# Editing a minibinder against acetyl-coenzyme A carboxylase carboxyl transferase subunit beta

Target sequence: MGLFSSKRSKNKYATLTSKSKLTVDIVDDNKWKKCNQCNEIIYNEDLKNNLNVCPKCGNYFRLTAFERIELLIDEGTFFEEDMTLNSKNVLSFPEYEEKLEIAREKSRMLDGVISGIGTINGIKVSIAAMEFNFMGGSMGSVVGERITRALELGLKEKIPVVIVSSSGGARMQEGILSLMQMAKTSGAVKKLNEAGIPFISVPVDPTTGGVTASFAMLGDVIITEPNALIAFAGPRVIEQTVNQKLPKGFQRAEFLLEHGMVDIISERKDLKTTIYRVLEKLV

Starting binder: SDEDKEEDKKFLNKIRQNLADIMLKFAELYLGDIPDKEKVEELKEQVEDLQELLDEFEDKDNPKYIMLKFFANMLKGKIEEYLKKIN

Computed backbone of the complex, before any changes:
């Protein structure tokens, strides 16, 4: 049984869900969301208060990059880096400038990542969070550069790096330059490993493509959320390329945990504490 | 055993690092002003060598192995496509 807005639901609408077809006279689409797993109608305030986890079935809705920073970084301690970087159309890929402007207007971001320095329960970290709502979370030249700089900042400052990934992979509009970002980010992780600087990777639903194939799976500890899709390509494309049937659940968090590709599955409410306890043991 | 799993991780990580290095070198040659067919063919041979090493891996259901096999095949295909264009 769903809840309408508490300010509006002091009338009787919220208590009639079993007859909802007959009693739904006013629907405030800005106040409600339909869960795509259980099909229940969920009040947005209840969803937000539950960290965008469906209170009925536990389905995980995506958080924005800013919401990820708020979840993980101590209040008032975040200092954003590289705010003025933006993508350029180096290969003159058609329509890139228009698609980039639409994504900027939709997301209020210059490109699909927020990065900077803050503390997690008093431990100073270099943090980056990717934004899936920006061009499907694709790793373009600016996103790749900001990720690389976050890793390099950890090396320079001798502080741990935490990266929250949510991505559709290489950004097709930037062509080969996006694939170069895979190698550049992986190289930065190698430098951290050689210096003994901890890198905690947090790939969340979905993380796909070149991000999965590069830095996201290179953390010293890899922490994800329940049922997250962590994939490098569509299952049919993989099967055709490698001439092999894929096991059931192949690219889901639980399968990856079982096979040691992911280290920890953490409930979202516990994620900050989980990261803190890992950092506490590594620093 | 835990030692076998750690050796598997180390082996697969080496393959991944080598593939990433080849990918970067190929991208640099791709963007260069003058095609260097000989160096690109050397990169193709390096991918083929890594594919042979990967073929020796026993746990074919390992998700990292499957990922690396996929990317090695894709990288080789991109290199072959480029070689055809510059011939």
């Amino acid at each position: 049984m769903g809840l309408f807005s508490s300010k509006r639901s002091k009338n009787k609408y919220a208590t009639l869900t079993s007859k909802s077809k007959l009693t739904v006279d006013i629907v405030d689409d800005n106040k409600w969301k339909k869960c795509n797993q259980c099909n229940e109608i969920i009040y947005n305030e209840d969803l937000k208060n539950n960290l965008n986890v469906c209170p009925k079935c536990g389905n995980y809705f995506r958080l924005t990059a800013f919401e990820r920073i708020e979840l993980l970084i101590d209040e008032g301690t975040f200092f954003e880096e590289d705010m003025t970087l933006n993508s350029k159309n180096v290969l003159s890929f058609p329509e890139y400038e228009e698609k980039l402007e639409i994504a900027r207007e939709k997301s209020r971001m210059l490109d699909g990542v927020i990065s900077g320095i803050g503390t997690i329960n008093g431990i100073k970290v270099s943090i980056a969070a990717m934004e899936f709502n920006f061009m499907g979370g694709s790793m373009g030249s600016v996103v790749g550069e900001r990720i690389t700089r976050a890793l390099e900042l950890g090396l320079k400052e001798k502080i741990p790096v935490v990266i929250v990934s949510s991505s559709g992979g290489a950004r097709m509009q930037e062509g080969i330059l996006s694939l170069m970002q895979m190698a550049k980010t992986s190289g930065a992780v190698k430098k951290l490993n050689e210096a003994g600087i901890p890198f905690i990777s947090v790939p969340v639903d979905p993380t796909t493509g070149g991000v999965t194939a590069s830095f996201a799976m290179l953390g010293d500890v890899i922490i994800t959320e329940p049922n997250a899709l962590i994939a490098f390509a569509g299952p049919r494309v993989i099967e055709q390329t490698v001439n092999q049937k894929l096991p059931k659940g192949f690219q889901r968090a639980e399968f990856l945990l079982e096979h040691g590709m992911v280290d920890i599955i953490s409930e979202r409410k516990d994620l900050k504490t989980t990261i803190y306890r890992v950092l506490e043991k590594l620093v | 055993s835990d030692e076998d799993k750690e050796e598997d991780k180390k082996f697969l990580n080496k393959i991944r690092q080598n593939l990433a290095d080849i990918m970067l070198k190929f991208a640099e040659l791709y963007l260069g002003d003058i095609p260097d067919k000989e160096k690109v063919e050397e990169l193709k041979e390096q991918v083929e060598d890594l594919q042979e090493l990967l073929d020796e891996f026993e746990d074919k259901d390992n998700p990292k192995y499957i990922m690396l096999k996929f990317f090695a095949n894709m990288l080789k295909g991109k290199i072959e496509e480029y070689l055809k264009k510059i011939n």

Nothing here was measured: all structures and effects on binding are model predictions.

## The loop, helix 3 and their neighbors on helix 1

The first design is Asp61Asn + Phe70Gln + Lys78His. The binder's Asp61, in the loop before helix 3, rests on target Pro247. On helix 3, Phe70 covers target Phe232, Ala233, Val237, Ile238 and Thr241, and Lys78 meets target Leu179. The design is classified as affinity-enhancing in the model and becomes the best design so far. Asn61 adds a hydrogen bond to target Gln244, Gln70 keeps part of the old footprint, and His78 spreads across target Gly175, Ile176 and Leu179. The new bond and the ring's broader contact are plausible causes, but neither is isolated.

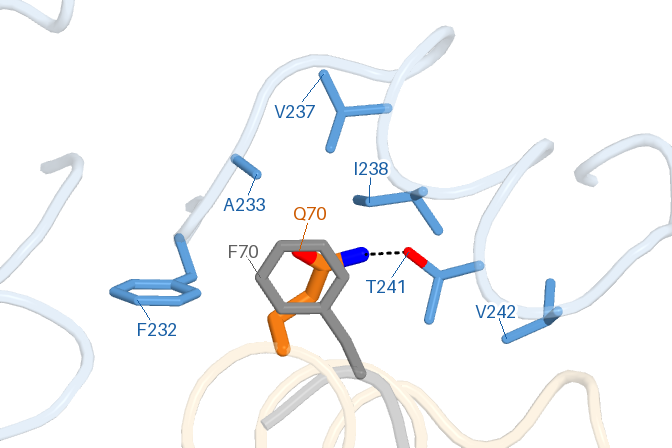
Phe70Gln beside target Phe232, Ile238 and Thr241, with the old side chain gray, the new one orange and target residues blue. Throughout, dashed lines are the polar contacts of just the one model drawn; only those that persist from model to model count as bonds in the text.

Next comes Met23Ser + Glu28Thr + Lys60Arg. On helix 1, Met23 lies against target Leu179, Met182 and Ala183, and Glu28 against target Phe93; the loop's Lys60 hydrogen-bonds through its backbone to target Gln244. The predicted annotation is affinity-reducing, so the edits are dropped. Ser23 only grazes Leu179, and the other new residues find no lasting partner. Serine is probably too short to cover this hydrophobic patch, though the other losses may also count.

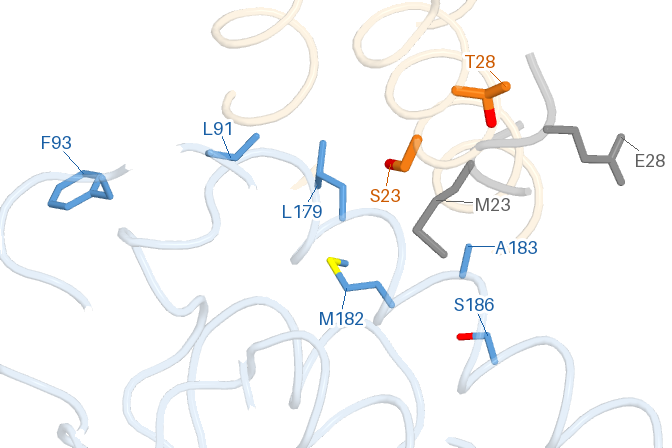
Met23Ser + Glu28Thr near target Phe93, Leu179, Met182 and Ala183.

Asn61Tyr + Gln70Tyr + His78Ser replaces the residues just installed, which touch target Gln244 and Pro247, the Phe232 patch and the Leu179 patch, respectively. It weakens predicted binding and is set aside. Tyr70 contacts a wider surface and hydrogen-bonds to target Gln173, but Tyr61 loses the Gln244 bond and Ser78 hardly reaches Leu179. Those losses may outweigh whatever Tyr70 offers.

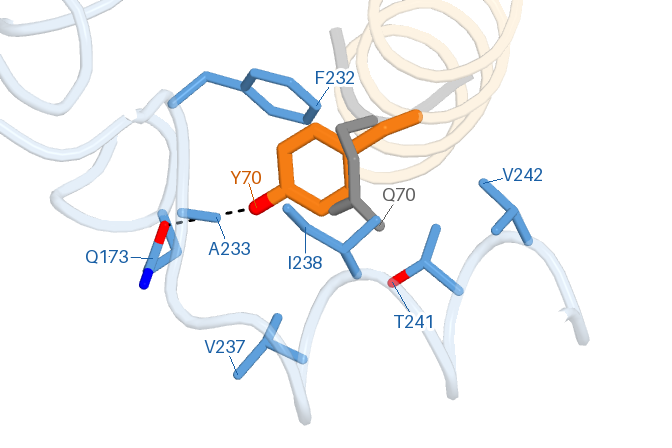
Gln70Tyr among target Gln173, Phe232, Val237 and Thr241.

## Facing the target helix around Ala183

Binder Leu24, on helix 1, sits over target Ala183 and Gly187. If the binder takes on Leu24Ile, its engagement is predicted to be enhanced, and this becomes the best design so far. Ile24 shifts toward target Ser186 while keeping Gly187. The two side chains are isomers, so shape is the likely explanation: branching nearer the backbone may fit better against these small residues.

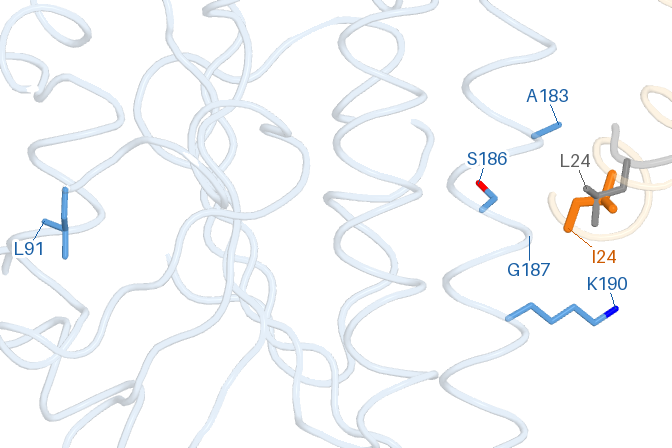
Leu24Ile against target Ala183, Ser186 and Gly187.

Tyr30Phe + Met74Asp + His78Lys alters both helices. The binder's Tyr30 touches target Ile176 and Met180, Met74 touches target Leu179 and Met182, and His78 spans target Gly175, Ile176 and Leu179. Its computed classification is strongly affinity-reducing, and it is discarded. Phe30 keeps only Ile176, Lys78 only Leu179, and Asp74 moves to target Phe232. Thinner packing and a carboxylate in hydrophobic surroundings probably both cost something.

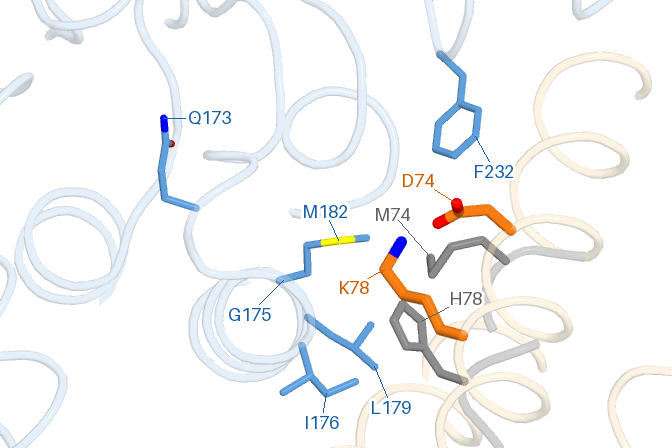
Met74Asp + His78Lys near target Ile176, Leu179, Met182 and Phe232.

Ile24Tyr changes only the binder residue lying on target Ser186 and Gly187. The model annotates it as strongly affinity-reducing, so Ile24 stays. Tyr24 touches target Ala183 instead, and binder His78 loses target Gly175. A large ring probably cannot settle where the target helix approaches so closely.

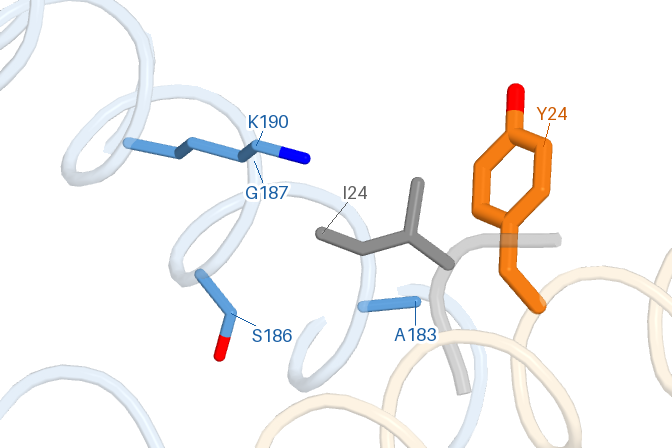
Ile24Tyr beside target Ala183, Ser186 and Gly187.

Met23Ser + Ile24Trp + Gln70Gly edits the binder's contacts with the target's Leu179 patch, Ser186 and Gly187, and Phe232, respectively. It greatly weakens modelled binding and is not kept. Trp24 lands on target Ala183 and Lys184, while Ser23 and Gly70 barely reach the target. Excess bulk at 24 would echo the tyrosine result, but the two shortened residues could contribute too.

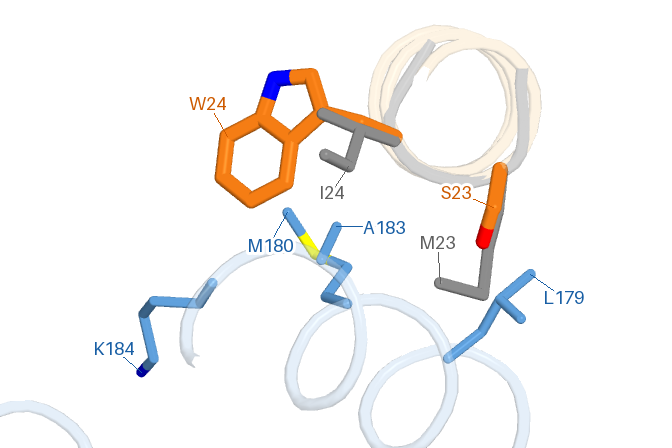
Met23Ser + Ile24Trp near target Leu179, Ala183 and Lys184, with the old binder superimposed on the new pose.

Binder Asn73, on helix 3, only brushes target Thr241. With Asn73His, engagement is expected to be preserved, and the best design so far stands. His73 makes no persistent contact, suggesting that this position contributes little with either residue.

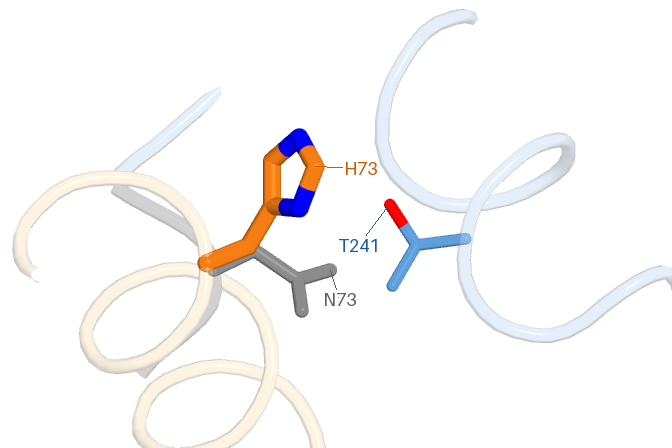
Asn73His near target Thr241.

Ile24Leu + Lys76Tyr + His78Lys restores two starting residues and changes binder Lys76, which has no stable target contact. Ile24 has been touching target Ser186 and Gly187, and His78 target Gly175, Ile176 and Leu179. The predicted class is strongly affinity-reducing, and the design is dropped. Leu24 touches only Ala183, Lys78 skims Leu179, and Tyr76 finds no partner. This agrees with isoleucine's earlier advantage and hints that His78 matters.

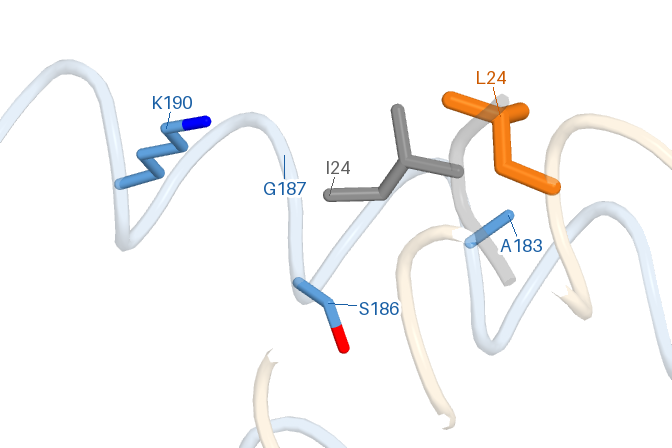
Ile24Leu over target Ala183, Ser186 and Gly187.

## Around target Leu218 and Met261

In Arg16Gln + Lys25Glu + Lys85Glu, only binder Arg16, on helix 1, starts with a steady contact, against target Leu218. The computed annotation is affinity-enhancing, making this the best design so far. Gln16 keeps Leu218 and hydrogen-bonds to the backbone of target Met217; neither glutamate engages the target. A neutral amide suits a backbone partner beside a hydrophobic residue, but the binder's more negative charge could also contribute.

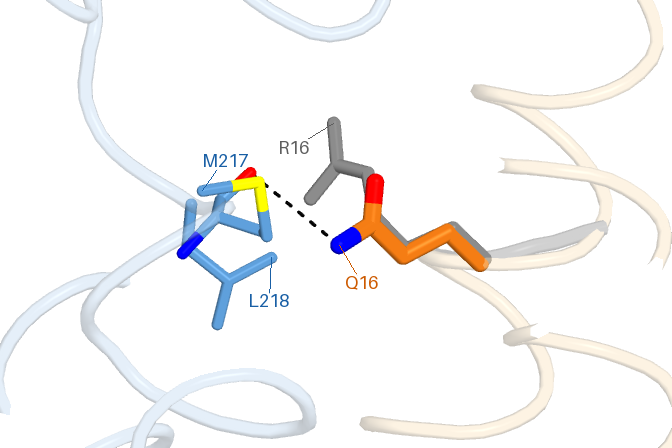
Arg16Gln beside target Met217 and Leu218.

Asn61Phe + Pro63Leu replaces the loop residue on target Pro247 and the helix 3 proline nestled among target Phe250, Phe255, Leu256, His259 and Met261. It is predicted to weaken binding sharply and is rejected. Phe61 gains packing on target Gln244 and Leu246, but Leu63 loses Phe255 and His259, and binder Gln16 loses its hydrogen bond. Proline's compact, rigid ring may both fill this pocket and position the helix.

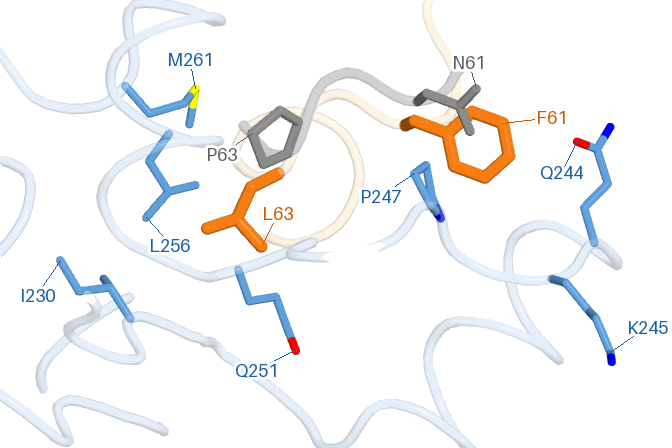
Asn61Phe + Pro63Leu near target Gln244, Pro247, Leu256 and Met261.

Binder Met67, a turn further along helix 3, contacts target Thr212, Met217, Phe232 and Met261. With Met67Glu, predicted engagement is impaired, so methionine stays. Glu67 hydrogen-bonds to the backbone of Phe232 and touches target Ala231, but gives up Thr212 and Met217. The bond probably cannot repay the cost of stripping water from a charge in this largely nonpolar site.

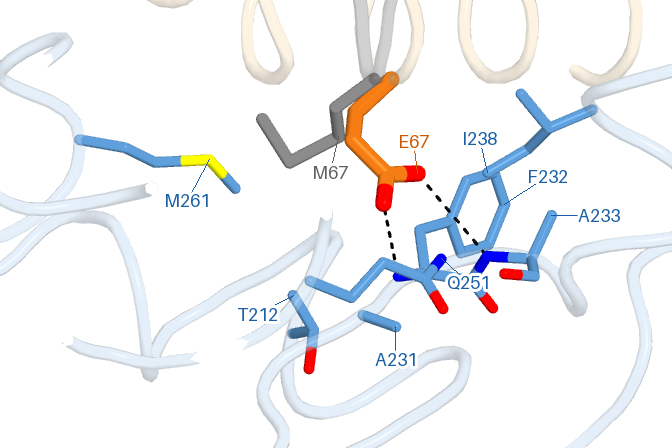
Met67Glu among target Thr212, Ala231, Phe232 and Met261.

Ala20Val + Tyr65Arg changes binder residues on helices 1 and 3, neither in steady contact with the target. The model classifies it as affinity-enhancing, and it becomes the best design so far. Val20 now reaches target Leu218, Arg65 stays unengaged, and binder His78 regains target Gly175. Valine probably fills a small hydrophobic gap, although an indirect effect of Arg65 cannot be excluded.

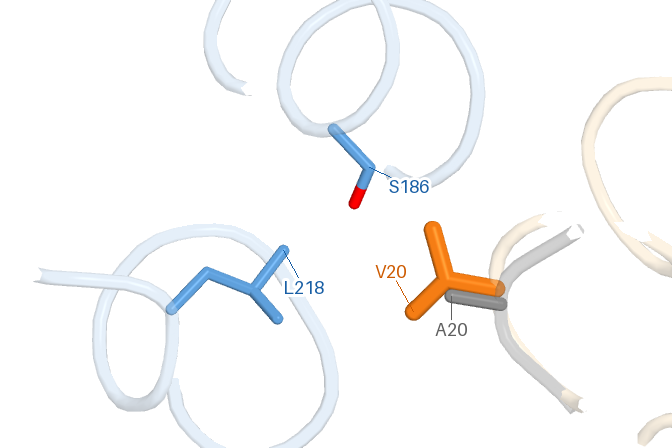
Ala20Val near target Ser186 and Leu218.

## Along the hydrophobic faces of both helices

Ala27Val enlarges the helix 1 residue resting on target Met180. Its predicted annotation is affinity-neutral, and alanine is retained. Val27 adds target Phe93, Leu179 and Ala183, so there appears to be room, but the contacts do not explain why filling it brings no gain.

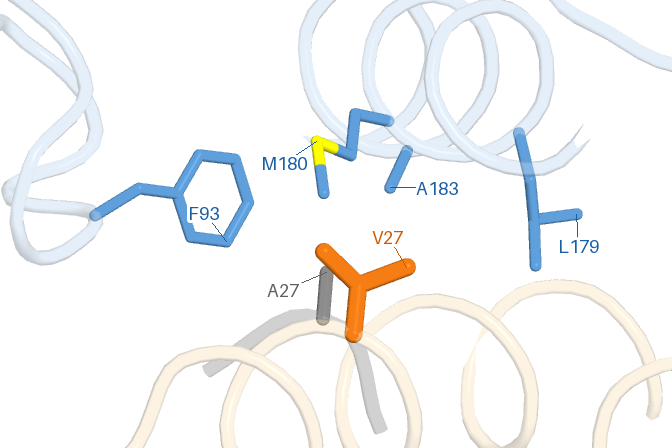
Ala27Val among target Phe93, Leu179, Met180 and Ala183.

Met23Arg + Phe26Tyr + Leu31Trp edits helix 1, where Met23 covers target Leu179, Met182 and Ala183, Phe26 touches Leu179, and Leu31 meets target Tyr96 and Met180. It greatly weakens computed binding and is dropped. Arg23 hydrogen-bonds to target Ser186 and the backbone of target Ala213, Tyr26 keeps Leu179, and Trp31 trades Tyr96 for target Ile176. Binder Ala27 and Tyr30 both lose Met180. A buried charge, added bulk or both may unseat the helix.

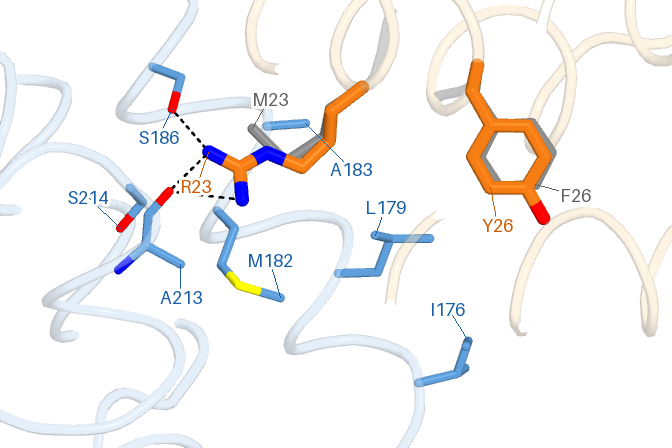
Met23Arg + Phe26Tyr near target Leu179, Met182, Ser186 and Ala213.

On helix 3, binder Ile66 touches target Ile238 and Phe250, and Phe71 touches target Met182 and Ala213. If the binder takes on Ile66Met + Phe71Gln, its modelled engagement is preserved, and the best design so far remains in place. Met66 adds target Val242, while Gln71 gives up Met182 and hydrogen-bonds to the backbone of Ala213. Both edits may be tolerated, or their effects may cancel.

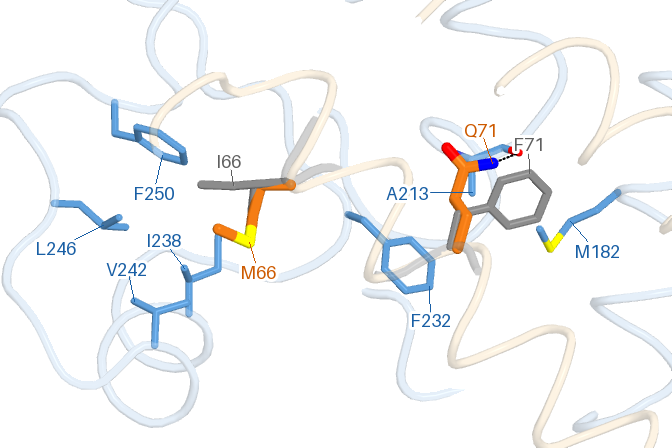
Ile66Met + Phe71Gln near target Met182, Ala213, Ile238, Val242 and Phe250.

In Glu28Leu + Asp59Tyr + Pro63His, binder Glu28 currently has no steady partner, Asp59 grazes target His259, and Pro63 occupies the pocket around target Phe255. The predicted classification is strongly affinity-reducing, so the edits are discarded. Leu28 and Tyr59 make no lasting contact, and His63, like Leu63, loses Phe255 and His259. The salt bridge from binder Lys9 to target Asp263 disappears, as does Gln16's hydrogen bond. Losing proline is the likeliest shared cause, though it is never replaced alone.

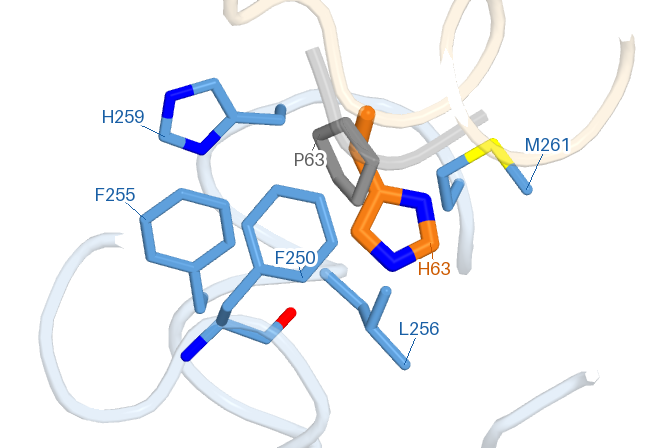
Pro63His among target Phe250, Phe255, Leu256, His259 and Met261.

## What the target wants from a binder

The best design overall carries Arg16Gln + Ala20Val + Leu24Ile + Lys25Glu + Asp61Asn + Tyr65Arg + Phe70Gln + Lys78His + Lys85Glu. It is predicted to bind far better than the starting binder, with a confidently modelled interface.

Final binder: SDEDKEEDKKFLNKIQQNLVDIMIEFAELYLGDIPDKEKVEELKEQVEDLQELLDEFEDKNNPKRIMLKQFANMLKGHIEEYLKEIN

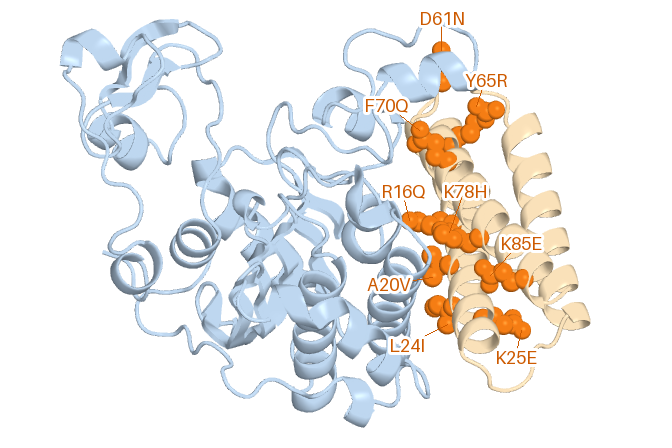
The final complex, with the target pale blue, the binder pale orange and side chains that differ from the start shown as orange spheres.

The predictions favor closely fitted hydrophobic packing on the target stretch from Ile176 to Gly187. The binder supplies it through Met23, Phe26, Tyr30, Leu31 and Met74, with a small residue at 27, a compact branched isoleucine at 24 and probably a histidine ring at 78. Further along the target, they favor binder Pro63 against Phe255 and His259, a nonpolar Met67 against Met217 and Met261, and probably Val20 against Leu218.

Around this core, the favored designs carry neutral amides at binder positions 16, 61 and 70, the first two hydrogen-bonding to the target's Met217 backbone and Gln244. Binder Lys9 and Asp21 form salt bridges with target Asp263 and Lys190, though neither was edited.

The predictions argue against a large aromatic at binder position 24 and a negative charge at 67. From combined edits, they also caution against charge at 23 or 74, shortening 23 or 78, and replacing Pro63. Extra contacts and hydrogen bonds appear to count for little when they come at the expense of the hydrophobic fit.